Q: The target is the citrate lyase acyl carrier protein from Bacillota: MEIKKAAVAGTMESSDVYVEIKPASDIAVQIESVVAQQFGEEIERVVRQVLEENGVKGAHVSLNDKGAVECVIRARVETAIRRGEGERDQ

The starting design is a 65-residue minibinder: NLSKEDLRFLLELLSKAENSLFGVVYELYRRKGLSPTASDKKGEQMAKKYGSAEAFKKEARKILQ

Predicted complex (target, then binder):
Amino acid sequence: MEIKKAAVAGTMESSDVYVEIKPASDIAVQIESVVAQQFGEEIERVVRQVLEENGVKGAHVSLNDKGAVECVIRARVETAIRRGEGERDQ
Amino acid sequence: NLSKEDLRFLLELLSKAENSLFGVVYELYRRKGLSPTASDKKGEQMAKKYGSAEAFKKEARKILQ
Repeated sequence: MEIKKAAVAGTMESSDVYVEIKPASDIAVQIESVVAQQFGEEIERVVRQVLEENGVKGAHVSLNDKGAVECVIRARVETAIRRGEGERDQ
Repeated sequence: NLSKEDLRFLLELLSKAENSLFGVVYELYRRKGLSPTASDKKGEQMAKKYGSAEAFKKEARKILQ
């Protein structure tokens, strides 16, 4: 799957995560999180897993996490990927 | 509108572990076959409508009685 345009998903609200994705030739993941010290490695692992599951070979992904549970992180990253691919709301 | 079956599914997910009204609604609609983008919109609409998982639980339990 190819990321064709910049896209965002999520919000900066408490218990949510804000995800930005951009086209790139490589994979880079940048995470800011209120729980980075405790869970930063796990959050990154989840993000990279979602990228791999969707077949993304090139993207720069940035997360700003305000305490989202894992299912929210997965949902917002998956949505950002599909918006960056150009998925329609259907 | 959510069916009674949908409400029971959402209440079950909300009762088990760390929960989010957005997250459980997202999962429901993904299971119904909606795209990630469409499911994200449904989750946001529901979270905005109720404001909290607790407000949703209260209303859903009332409907299911």

Where do they meet?

A: The site spans target residues V69 to Q90. Binder F22 and Y26 cover a nonpolar patch around target V72 and A75. Binder D40 and E44 pair with target R76, and binder R30 with target E78. All structures and binding effects here are computed, with no experimental test. Each mutant is compared with the reference, the best design so far.

Q: What does N19M do? That binder loop asparagine has no steady target contact.

A: It is predicted to improve binding and becomes the reference. M19 rests against target C71, probably adding nonpolar contact that asparagine could not offer.

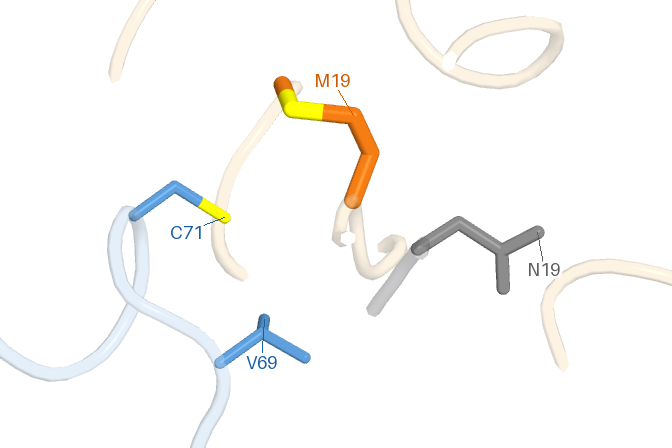
N19M beside target V69 and C71, with the old side chain gray, the new one orange and target residues blue. Only one of the repeated predictions is pictured each time, with dashes for its possible hydrogen bonds; the description keeps to bonds found in a majority of the models.

Q: And F22E, in helix 2, where the ring lies against target V72, A75 and R76?

A: This is predicted to destabilize the complex severely. No reliable bound arrangement emerges, likely because a charged group replaces a ring on a largely nonpolar surface.

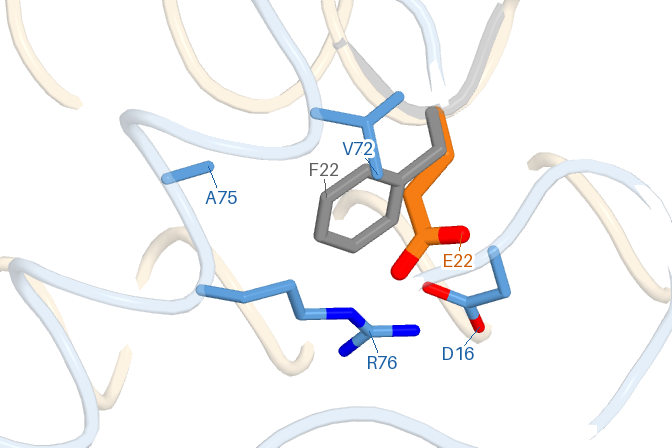
F22E laid onto the reference pose, with target D16, V72, A75 and R76.

Q: In helix 3, D40 forms salt bridges with target R76 and R83 and touches T79. What about D40E?

A: Binding is predicted to be greatly impaired, and the binder's placement becomes uncertain. The charge is unchanged, so the extra methylene may push the carboxylate out of position.

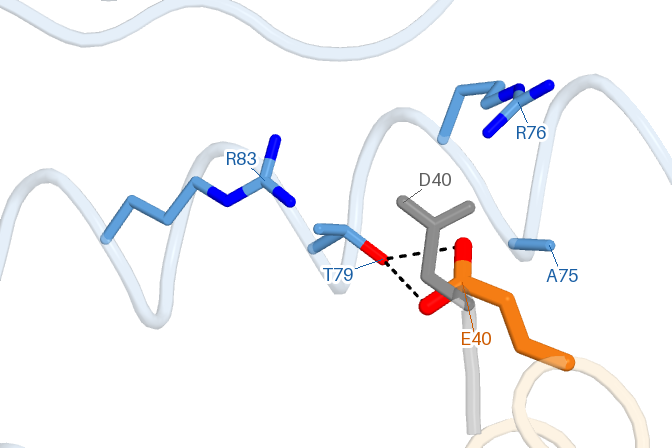
D40E with target A75, R76, T79 and R83.

Q: T37, in the same helix, leans on target D89. How does T37I fare?

A: It is predicted to stabilize the complex and is carried forward. I37 reaches target R82, R83 and E87 as well as D89, plausibly nestling against the carbon portions of those charged side chains. The gain comes despite binder R30 now lying near the similarly charged target R82.

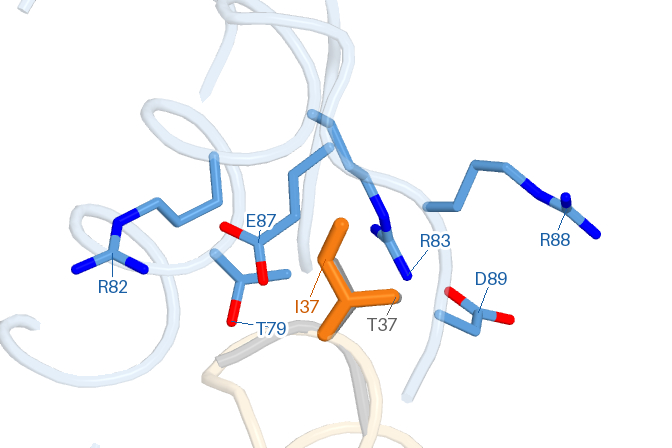
T37I with target T79, R82, R83, E87, R88 and D89.

Q: What if E44D shortens the helix 3 glutamate that lies along target R76 and pairs with its charge?

A: Predicted binding is about the same, so E44 stays. D44 keeps the salt bridge without the packing, suggesting that the packing adds little.

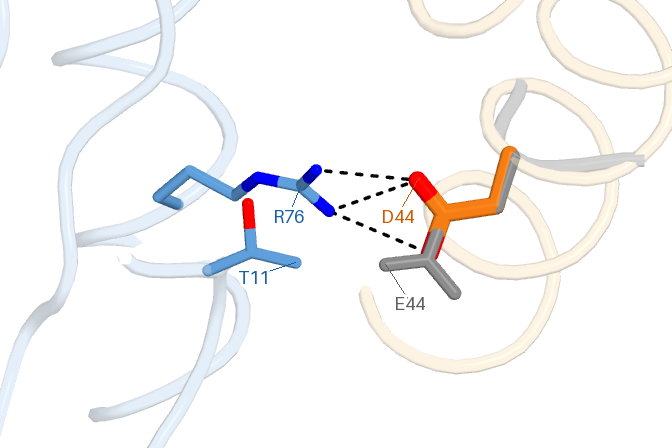
E44D with target T11 and R76.

Q: Loop residue S20 only grazes target V69, C71 and V72. What happens with S20A?

A: The edit is predicted to impair binding sharply. A20 has no steady target contact, but losing such light contacts hardly explains the drop. The hydroxyl may help shape the loop.

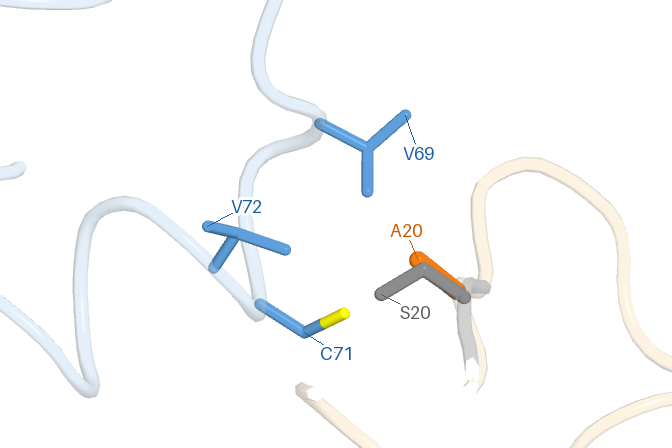
S20A with target V69, C71 and V72.

Q: And I37E, where isoleucine sits among target R82, R83, E87 and D89?

A: It is predicted to destabilize the complex greatly, leaving no dependable pose. Despite the nearby arginines, glutamate may be repelled by E87 and D89 while giving up nonpolar contact.

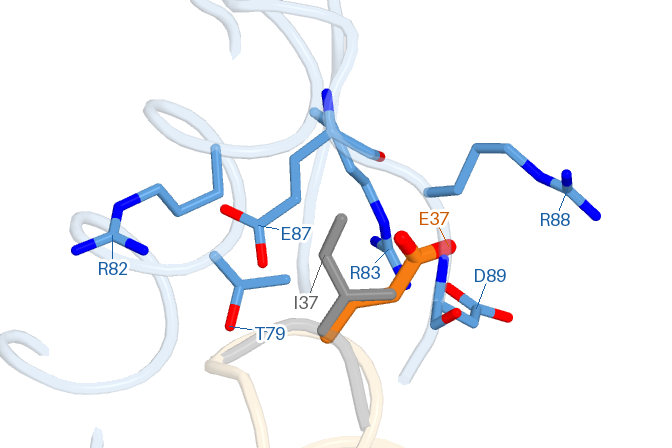
I37E laid onto the reference pose, with target R82, R83, E87 and D89.

Q: M19 touches target C71. What does M19F bring?

A: This mutant is predicted to impair binding. F19 still meets C71, and binder S35 gains a hydrogen bond to target E87, so the contacts leave the loss unexplained. Perhaps flexible methionine fits better than a rigid ring.

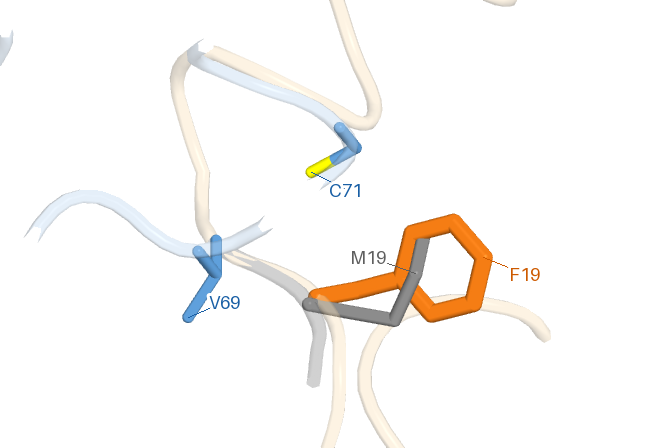
M19F with target V69 and C71.

Q: How about F22L, replacing the ring against target V72, A75 and R76?

A: Leucine is predicted to destabilize the complex, though less than glutamate. It only brushes V72 and R76. Binder D40 gains packing against R76 but loses its salt bridge to target R83, and binder K41 loses its bridge to target D89. The patch seems to need the ring's breadth as well as its nonpolar character.

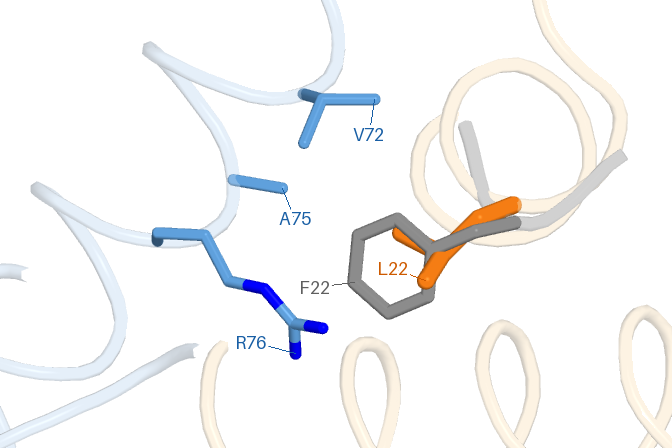
F22L with target V72, A75 and R76.

Q: L34, in a loop, lightly touches target Q90. What does L34H change?

A: Predicted binding hardly moves, and the reference stands. H34 makes no lasting target contact, consistent with a peripheral position.

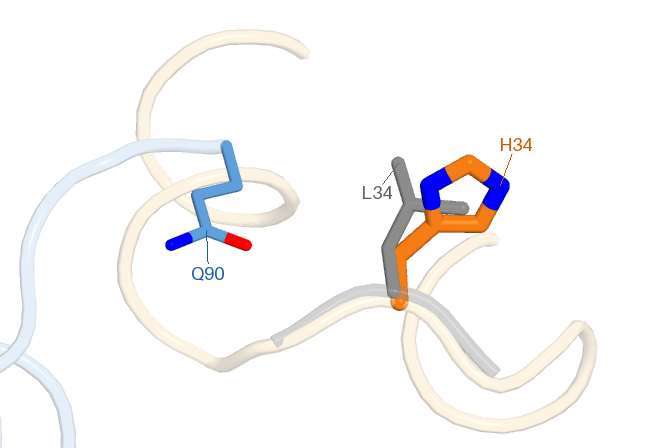
L34H with target Q90.

Q: What about I37Y, given isoleucine's contacts with target R82, R83, E87 and D89?

A: Tyrosine is predicted to impair binding severely. The binder finds no convincing placement, possibly because the ring is too large for the space isoleucine fills.

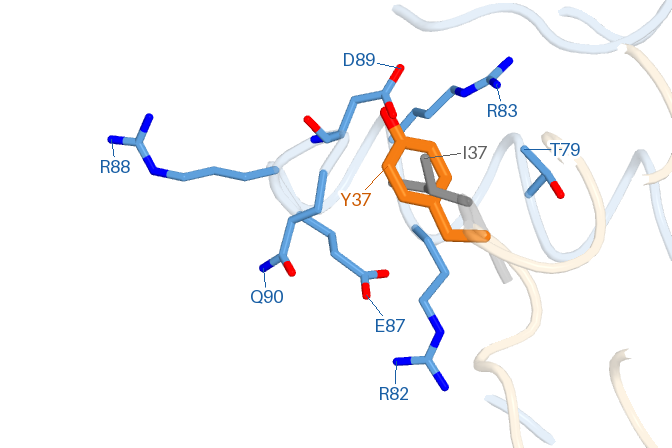
I37Y with target R82, R83, E87, D89 and Q90.

Q: P36 starts helix 3, touching target E78 and R82, with a backbone hydrogen bond to T79. And P36T?

A: The complex is predicted to be strongly destabilized. T36 lies against E78, T79 and R82, but the hydrogen bond is gone, as is binder R30's salt bridge to E78. Proline's rigidity probably sets the local geometry.

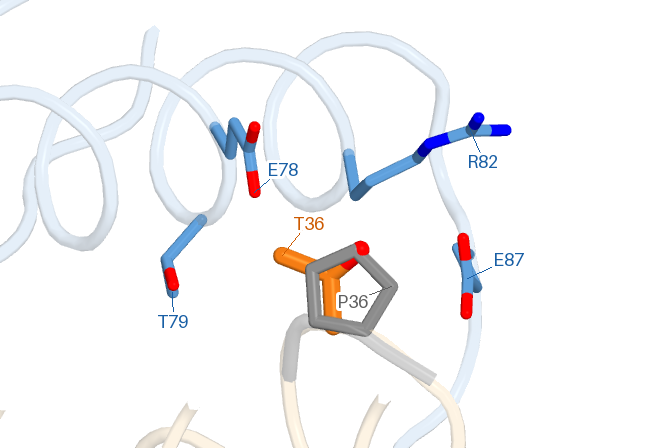
P36T with target E78, T79, R82 and E87.

Q: Nearby A38 skims target Q90. How does A38T compare?

A: Predicted stability is essentially unchanged, so alanine stays. T38 just reaches target D89 and Q90, apparently too lightly to matter.

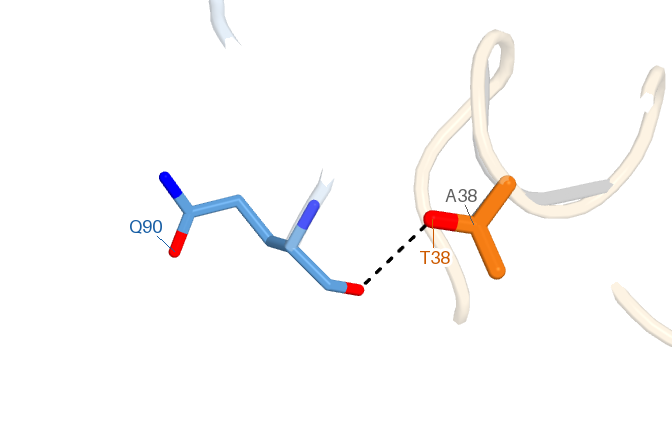
A38T with target Q90.

Q: In helix 2, Y26 covers target A75 and hydrogen-bonds to E78. What does Y26F do?

A: It leaves predicted binding about level and is not adopted. F26 still covers A75 without the hydrogen bond, suggesting that the ring matters more than the hydroxyl.

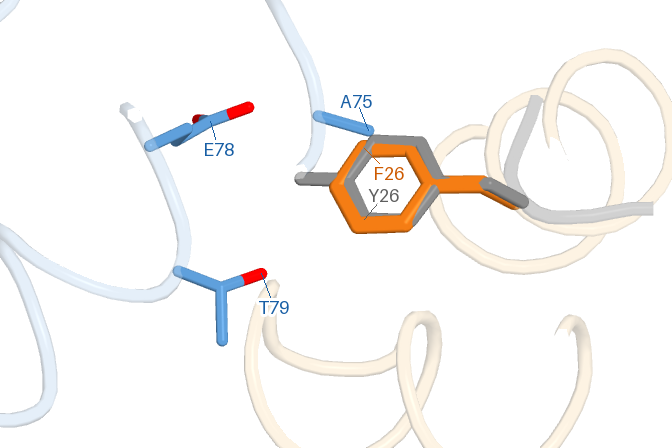
Y26F with target A75, E78 and T79.

Q: And E18D? In the reference, that loop glutamate makes only glancing contact with target V69 and C71.

A: It is predicted to improve binding and joins the reference. D18 settles against V69, perhaps because the shorter side chain fits this edge more closely.

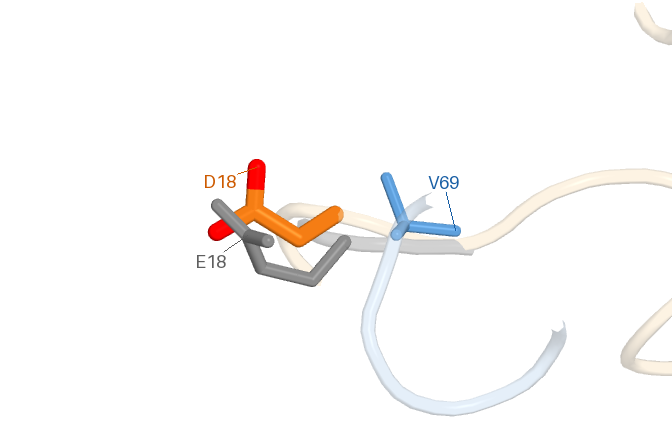
E18D with target V69.

Q: With D18 in place, what does E44D do? E44 still packs and pairs with target R76.

A: Again, predicted binding is little changed, and E44 is retained. Aspartate preserves the salt bridge, so either length seems to serve.

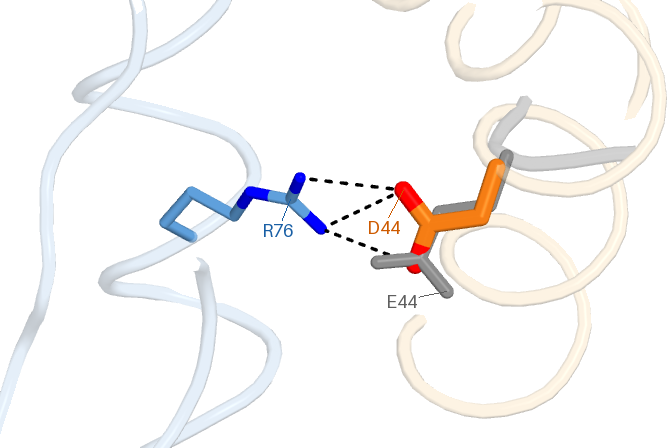
E44D with target R76.

Q: And I37E on this reference, where I37 still contacts target R82, R83, E87 and D89?

A: As before, it is predicted to impair binding greatly, with no trustworthy pose. The distant loop edit presumably does nothing to accommodate a charge here.

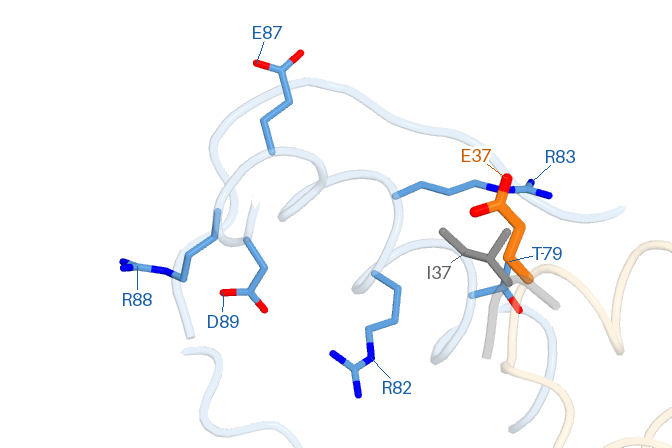
I37E with target R82, R83, E87 and D89.

Q: E27, in helix 2, has no consistent target contact. What about E27I?

A: The edit is predicted to stabilize the complex and is kept. I27 just brushes target C71. It may extend the nonpolar surface there, though so faint a contact is an incomplete explanation.

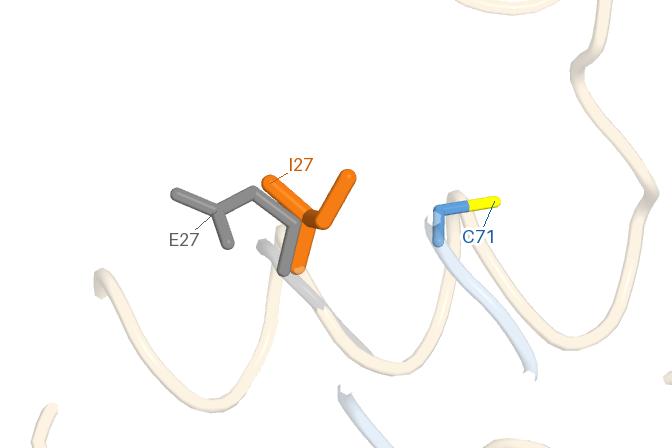
E27I with target C71.

Q: What happens with Y26H, where tyrosine rests on target A75 and hydrogen-bonds to E78?

A: Histidine is predicted to destabilize the complex greatly. Both contacts persist, while binder E44 loses its packing against target R76. That hardly explains the drop, since E44D sheds the same packing harmlessly. A smaller, more polar ring may cover A75 less well.

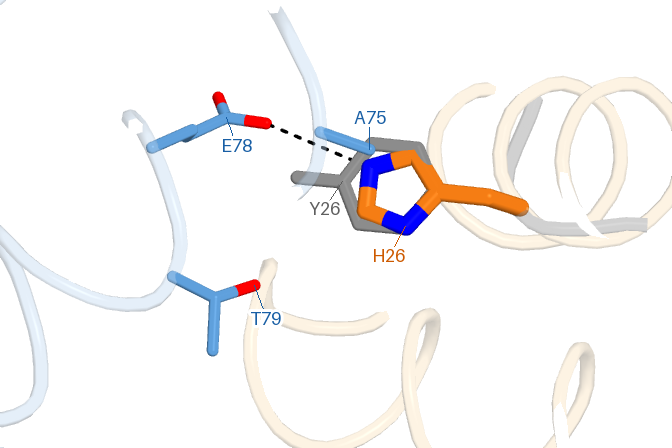
Y26H with target A75, E78 and T79.

Q: Which design comes out best overall?

A: The one carrying E18D/N19M/E27I/T37I, which is predicted to improve binding greatly over the start and has a confidently modeled interface: NLSKEDLRFLLELLSKADMSLFGVVYILYRRKGLSPIASDKKGEQMAKKYGSAEAFKKEARKILQ

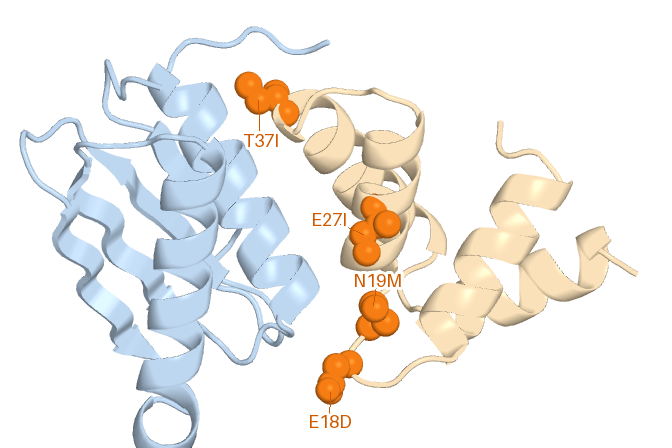
The final complex, with the target pale blue, the binder pale orange and side chains differing from the start as orange spheres.

Q: What does this target want from a binder?

A: The predictions favor aromatic cover over target V72 and A75, with phenylalanine at binder position 22 and tyrosine or phenylalanine at 26. Near target V69 and C71, they favor short D18, flexible M19 and nonpolar I27, with S20 preserved.

Along the charged part of the site, they favor rigid P36 by target T79, branched I37 against target R82 and R83, and short, acidic D40 facing target R76. Either acid serves at binder position 44, and positions 34 and 38 tolerate the edits tried.

On the binder, they argue against glutamate at 22, 37 or 40, bulky rings at 19 or 37, leucine at 22, histidine at 26, alanine at 20 and threonine at 36.